Researcher: A proline sits in a loop of the target, the GSKIP domain-containing protein from Cytophagales, with helices nearby. What are we starting from?

Modeller: An antibody Fv whose heavy chain (HC) and light chain (LC) both touch that proline. All structures and outcomes here are computed predictions, not measurements.

Researcher: The target sequence is: MHFISEVQHPSCKISLYSWNNRYIIKIEAGALEQTYKINEYDISSEEDLKELLTGPFIDKVMARFESMARDWEEALEEIED

The starting Fv is: VH: QVQLQQSGPELVRPGASVKMSCKASGYVSIFDVIHWVKQRPGQALEWIGMISLYDGETTLNQKFRGKATLNVDKSSNTAYMQLSSLTSEDSAVYYCARQPYSRLYWGQGTTLTVSS VL: DIQMTQSPASLSASVGETVTITCRASENIDGFLTWYQQKQGKSPQLLVYNAKYLEEGVPSRFSGSGSGTQFSLKINSLQPEDFGGYFCQHLSLDSATFGGGTKLEVK

Structure prediction before any mutation:
Amino acid sequence: MHFISEVQHPSCKISLYSWNNRYIIKIEAGALEQTYKINEYDISSEEDLKELLTGPFIDKVMARFESMARDWEEALEEIED
Amino acid sequence: QVQLQQSGPELVRPGASVKMSCKASGYVSIFDVIHWVKQRPGQALEWIGMISLYDGETTLNQKFRGKATLNVDKSSNTAYMQLSSLTSEDSAVYYCARQPYSRLYWGQGTTLTVSS
Amino acid sequence: DIQMTQSPASLSASVGETVTITCRASENIDGFLTWYQQKQGKSPQLLVYNAKYLEEGVPSRFSGSGSGTQFSLKINSLQPEDFGGYFCQHLSLDSATFGGGTKLEVK
Repeated sequence: MHFISEVQHPSCKISLYSWNNRYIIKIEAGALEQTYKINEYDISSEEDLKELLTGPFIDKVMARFESMARDWEEALEEIED
Repeated sequence: QVQLQQSGPELVRPGASVKMSCKASGYVSIFDVIHWVKQRPGQALEWIGMISLYDGETTLNQKFRGKATLNVDKSSNTAYMQLSSLTSEDSAVYYCARQPYSRLYWGQGTTLTVSS
Repeated sequence: DIQMTQSPASLSASVGETVTITCRASENIDGFLTWYQQKQGKSPQLLVYNAKYLEEGVPSRFSGSGSGTQFSLKINSLQPEDFGGYFCQHLSLDSATFGGGTKLEVK
């Protein structure tokens, strides 16, 4: 797996990788992670990925993290002492 | 729409302390941060620091260490800033601003006047 | 330690003209730059986020562009309500950085 770069988002860590003719986008927020994959030949350039990650899609990713965090916290309450 | 309600204007004497509030409405997420910003008349914005509404993690601009103290009350979703050892240089409008993701939504400002 | 350099500091223009304001970042910030309008005595209002996306309710005569370290705000066909202050801003994980501001005045 080849690391390409990190995207400078102020709320989460976004890492880009290249592996097996795919781009892999790893987005981390605390204990939570989302991973997206796309075939390299399905897009024109890495610049297109960076533009996607600074556009409206990233806000949707953040909204999913908010829901994931709520669900994870609820689940953890079942086992915390 | 993100809404913030700041406390009213303050008139205080030099050497005193003041505590301002910033109440956030709606749901608080893991990404919610309150920034505090100073603006003297006719001057640019100056960042004081930030505090997470979610867990209270705080970061201050080094310039404001010993001057500003940030706190949050999670039960009321209210951020507080205390300014100590006030001088005339502290007379300004103080804004709080809510950061959901990559941008800020601003409160109405609290005017502080430090006068003898 | 990211610094934002905004230019010009002041700008005179007439209603109907097109103006451009710029911000330069000291380091790569990808597209995470935001533009605000601030009228005298008022709090800042969000115009453009993530370099080029208009906030809801902002007129389409406003547009943003740029990435990396160089960014611009363009106002086409100025209206009387557009005169006032403008500034750019970048957020990092542990700070906020503001441009020095631009005062847009009627000629």

Numbering runs sequentially along each chain, and residues without HC or LC are the target's. What does LC E55G do in CDR-L2?

Modeller: Predicted binding is weaker, so the parent sequence stays. Neither side chain contacts the target steadily. Across the interface, HC Ser29 and HC Phe31 lose Glu66 while HC Tyr27 gains it, but the contacts do not explain how.

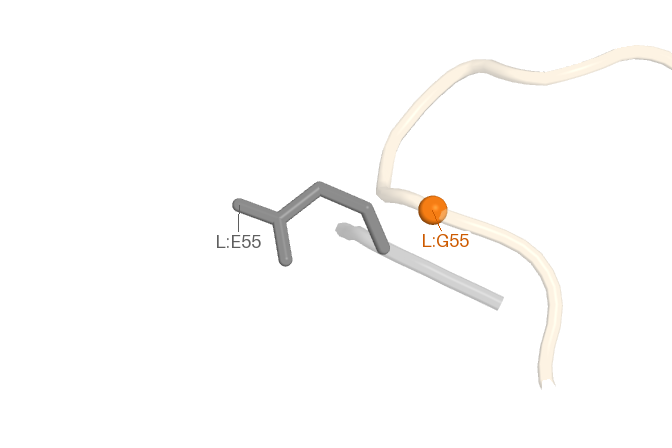
LC E55G has no target residue close enough to draw; in close-ups, old side chains are gray, new ones orange and target residues blue. The close-ups each come from a single predicted structure, whose polar contacts are dashed; the text counts only contacts that most of the models share.

Researcher: What about HC Y101F/S102L in CDR-H3?

Modeller: This mutant is predicted to bind far worse, and its placement on the target is unreliable. In the parent sequence, HC Tyr101 lies against Asp59, Met62 and Glu66 and hydrogen-bonds to Glu66, while HC Ser102 touches Pro10. Losing the tyrosine hydroxyl or crowding the proline could be responsible.

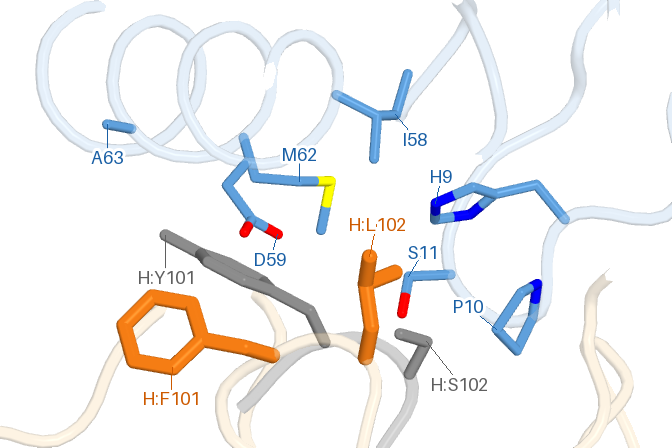
HC Y101F/S102L is shown with Pro10, Ser11, Asp59 and Met62.

Researcher: And HC G56L with LC L93R?

Modeller: Predicted binding is stronger, making this the parent sequence. In CDR-L3, LC Leu93 touches Pro10 and Ser11. Arginine keeps Pro10, forms a salt bridge with Glu6 and hydrogen-bonds to the backbone of His9 and Cys12. Its long, charged side chain plausibly suits this polar loop. HC position 56 makes no steady contact either way, though its contribution cannot be separated.

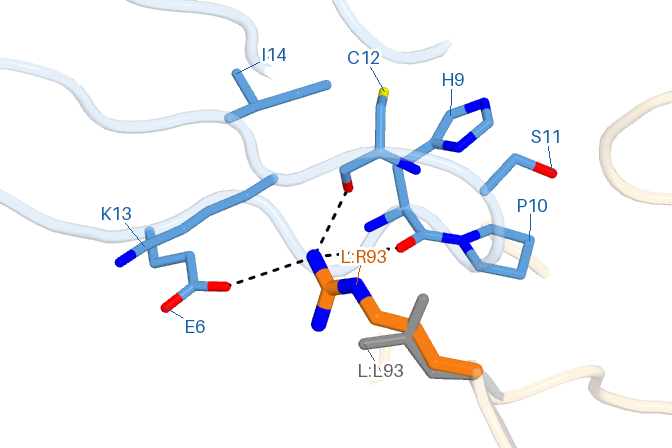
LC L93R appears with Glu6, His9, Pro10 and Cys12.

Researcher: How does HC I30P/P100R with LC A51V fare?

Modeller: It is superior by the score, and all three changes carry forward. HC Arg100 in CDR-H3 forms a salt bridge with Glu66, where proline had no steady contact. In CDR-H1, HC Pro30 keeps the isoleucine's contact with Ala69 but loses Phe65. LC position 51 stays off the target, while LC Arg93 gains a hydrogen bond to Gln8. The new charge pair is a likely contributor, but is not isolated.

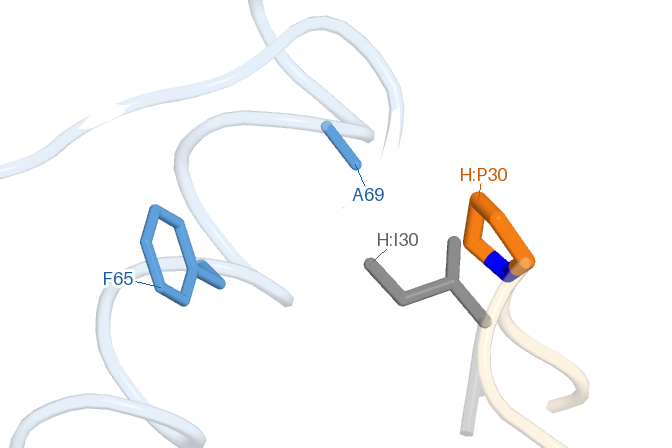
HC I30P is drawn with Phe65 and Ala69.

Researcher: Does HC V28I in CDR-H1 matter?

Modeller: Predicted binding is about the same, and the parent sequence stands. Neither side chain engages the target steadily.

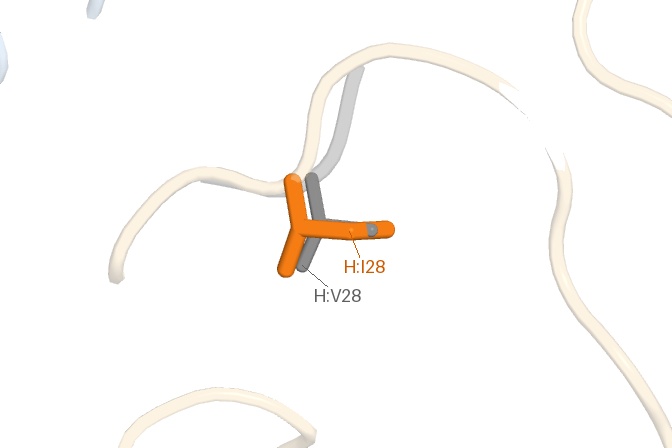
HC V28I is shown with no target residue in drawing range.

Researcher: And LC G31A in CDR-L1?

Modeller: It is level by the score and is not kept. Alanine adds contact with Thr54, but neighbouring LC Asp30 loses Val7, so the two may cancel.

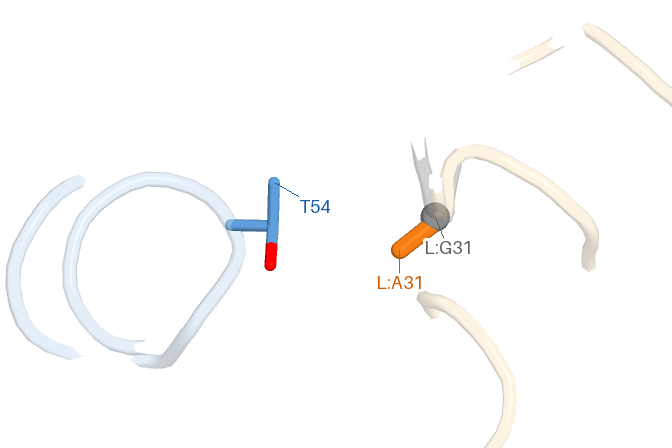
LC G31A is shown with Thr54.

Researcher: What happens with LC Y53S in CDR-L2?

Modeller: The mutant is predicted to bind worse. LC Tyr53 rests against Gly55 and Pro56, and serine makes no steady contact. A broad ring probably covers this compact patch in a way a short side chain cannot. LC Arg93 also loses its bond to Gln8.

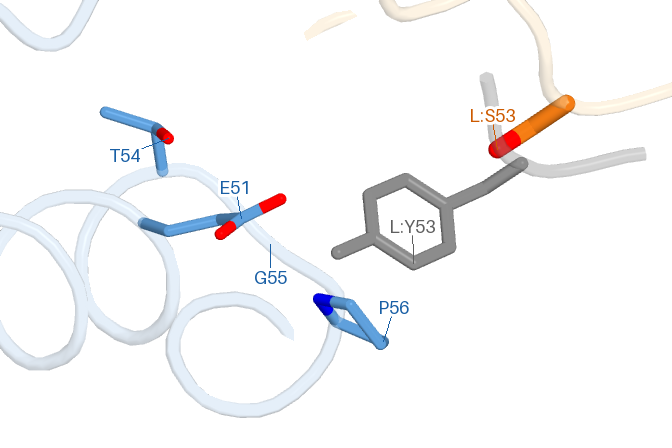
LC Y53S appears with Thr54, Gly55 and Pro56.

Researcher: What of HC S102V with LC D30L?

Modeller: That pair is inferior by the score. HC Val102 adds His9 to the serine's Pro10 contact, but LC Leu30 touches Thr54 instead of Val7 and Gln8, giving up the aspartate's hydrogen bond to the Gln8 backbone. HC Gln99 also loses its bond to Ser11. Greasier contacts seem a poor trade for these polar ones.

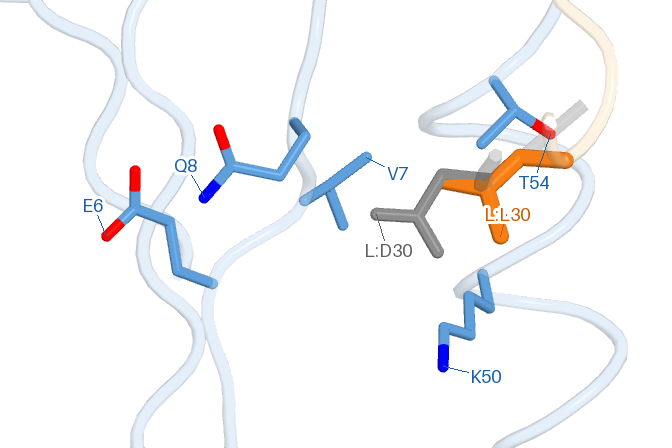
LC D30L is drawn with Val7, Gln8 and Thr54.

Researcher: How about HC Y27Q in CDR-H1?

Modeller: Predicted binding is essentially unchanged, so tyrosine stays. It only grazes Glu66 and Arg70 in this parent sequence, and glutamine grazes Arg70, leaving little to lose.

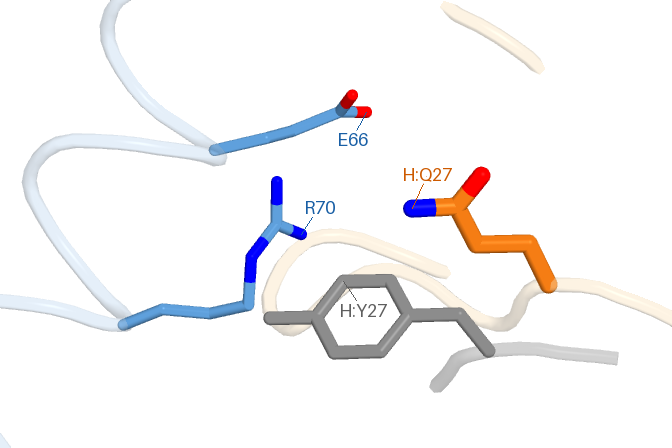
HC Y27Q is shown with Glu66 and Arg70.

Researcher: And HC V33K, in the same loop?

Modeller: It is predicted to bind better and becomes the parent sequence. Valine has no steady contact, whereas lysine reaches the Pro10 backbone with a hydrogen bond, presumably thanks to its length and amino tip. HC Tyr54 also gains contact with Gly30 and a bond to the Ala31 backbone, and HC Tyr27 settles against Glu66, although HC Pro30 leaves Ala69. As a lone change, this one earns the credit.

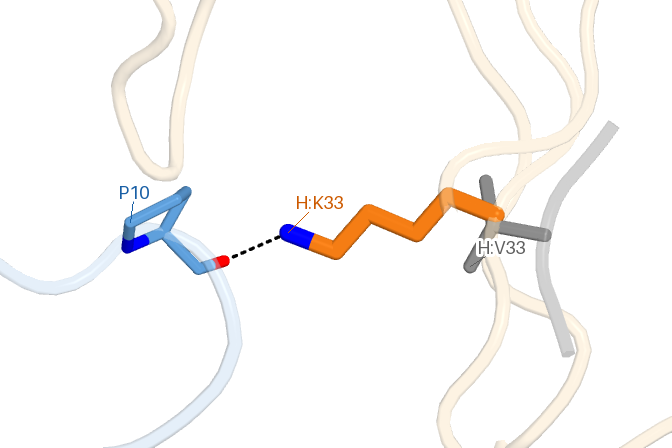
HC V33K appears with Pro10.

Researcher: What does HC Y54H/Y101H give?

Modeller: Weaker predicted binding. In CDR-H2, HC His54 loses the tyrosine's hold on Gly30 and Ala31. HC His101 keeps Asp59, Met62 and its backbone bond to Ser11, but loses Glu66. Histidine may be too short at either position.

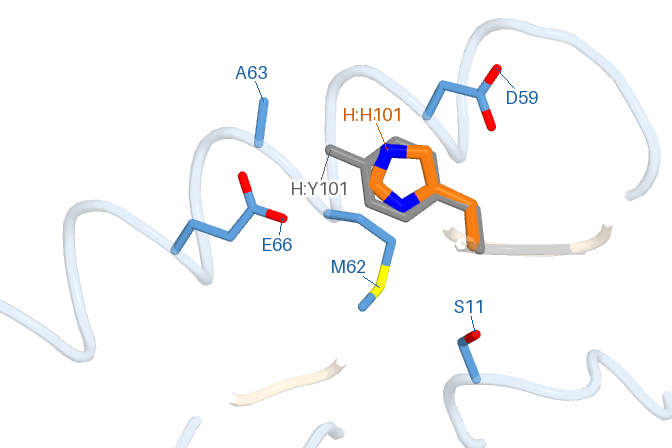
HC Y101H is drawn with Ser11, Asp59, Met62 and Glu66.

Researcher: And LC F32V/S92I?

Modeller: The mutant is inferior by the score. LC Phe32 in CDR-L1 spans Val7, Gln8, His9, Pro10 and Thr54, whereas valine reaches only Pro10. LC position 92 merely brushes Pro10 in both forms. Bonds from HC Gln99 to Ser11 and LC Arg93 to His9 also disappear, suggesting that the ring helps seat the target loop.

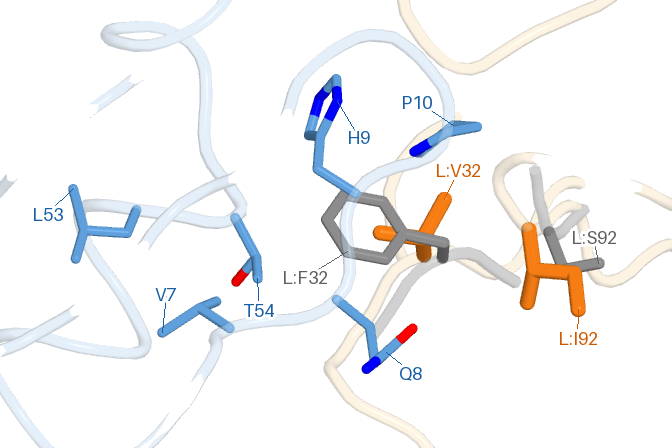
LC F32V/S92I is shown with Val7, Gln8, His9, Pro10 and Thr54.

Researcher: What about HC F31Y with LC F32Y/Y53P?

Modeller: Predicted binding is weaker. HC Tyr31 in CDR-H1 keeps Ala29, Met62, Phe65 and Glu66 and adds a bond to the Ala29 backbone, but loses Ala69. LC Tyr32 keeps the phenylalanine's contacts and bonds to the Leu53 backbone. LC Pro53 abandons Gly55 and Pro56, as serine does. That loss may outweigh the new bonds, so the tyrosines cannot be judged individually.

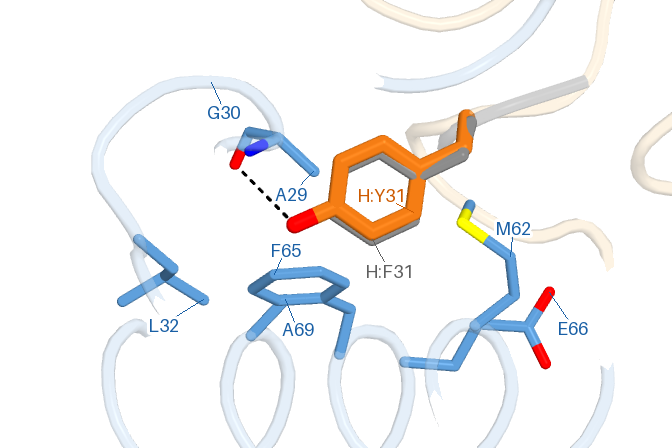
HC F31Y appears with Ala29, Met62, Phe65, Glu66 and Ala69.

Researcher: How does HC Y101Q with LC D30M/Y49R compare?

Modeller: It is predicted to bind much worse. HC Gln101 bonds to the Asp59 backbone but loses Glu66, and LC Met30 trades Gln8 and its hydrogen bond for Val7 and Thr54. In the framework, LC Arg49 makes a salt bridge with Asp59, which tyrosine hardly touches. That apparently cannot compensate, especially as HC Gln99 loses its Ser11 bond and HC Ser102 leaves Pro10.

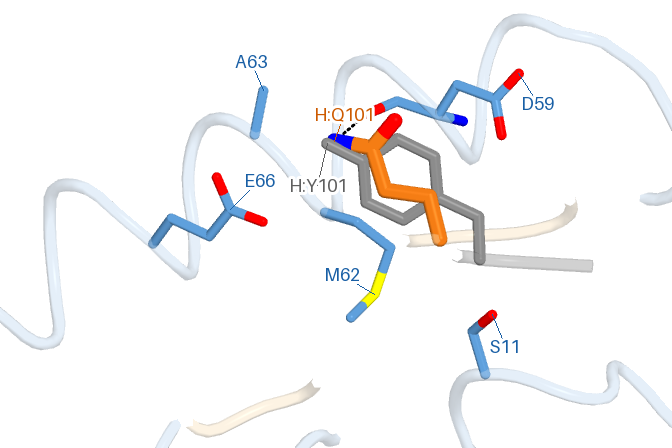
HC Y101Q is drawn with Ser11, Asp59, Met62 and Glu66.

Researcher: And HC Y27S/Y54K with LC F32G?

Modeller: Predicted binding is far weaker. HC Ser27 loses the tyrosine's contacts with Glu66 and Arg70, HC Lys54 only skims Ala29, Gly30 and Ala31, and LC Gly32 retains none of the phenylalanine's contacts. The Ser11 and His9 bonds lost in the LC Val32 mutant vanish again. Removing these rings together probably strips too much contact surface.

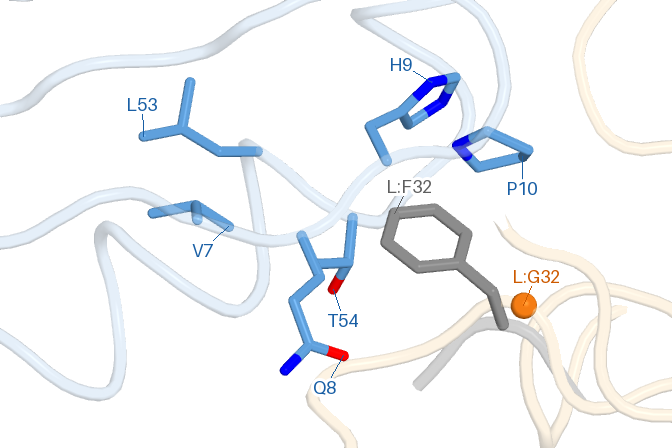
LC F32G is shown with Val7, Gln8, His9, Pro10 and Thr54.

Researcher: Which design comes out best overall?

Modeller: The one carrying HC I30P/V33K/G56L/P100R and LC A51V/L93R. It is predicted to bind far better than the start, and its interface is modelled with confidence.

Its sequence is: VH: QVQLQQSGPELVRPGASVKMSCKASGYVSPFDKIHWVKQRPGQALEWIGMISLYDLETTLNQKFRGKATLNVDKSSNTAYMQLSSLTSEDSAVYYCARQRYSRLYWGQGTTLTVSS VL: DIQMTQSPASLSASVGETVTITCRASENIDGFLTWYQQKQGKSPQLLVYNVKYLEEGVPSRFSGSGSGTQFSLKINSLQPEDFGGYFCQHLSRDSATFGGGTKLEVK

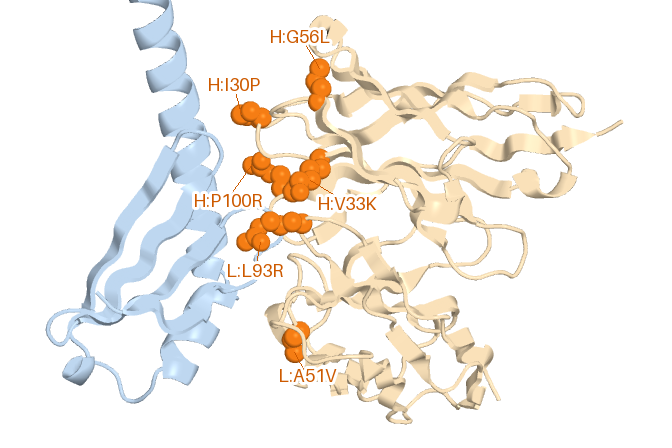
The final complex shows the target in pale blue, the binder in pale orange and side chains differing from the start as orange spheres.

Researcher: So what does this target want from a binder?

Modeller: The predictions favor long, positive side chains around the Pro10 loop: HC Lys33 to its backbone, and LC Arg93 to its backbone and Glu6. On the helix, HC Arg100 pairs with Glu66 and HC Arg103 with Asp59. Rings supply broad contact: LC Phe32 over the loop, LC Tyr53 over Gly55 and Pro56, HC Phe31 and HC Tyr101 along the helix, and HC Tyr54 at Gly30. Polar LC Asp30 and small HC Ser102 appear worth keeping.

The predictions argue against shrinking those rings at LC 32, LC 53 and HC 54, replacing HC Tyr101, making LC position 30 hydrophobic or putting glycine at LC 55, though much of this rests on combined changes. An added salt bridge or hydrogen bond does not ensure better predicted binding when established contacts are lost alongside it.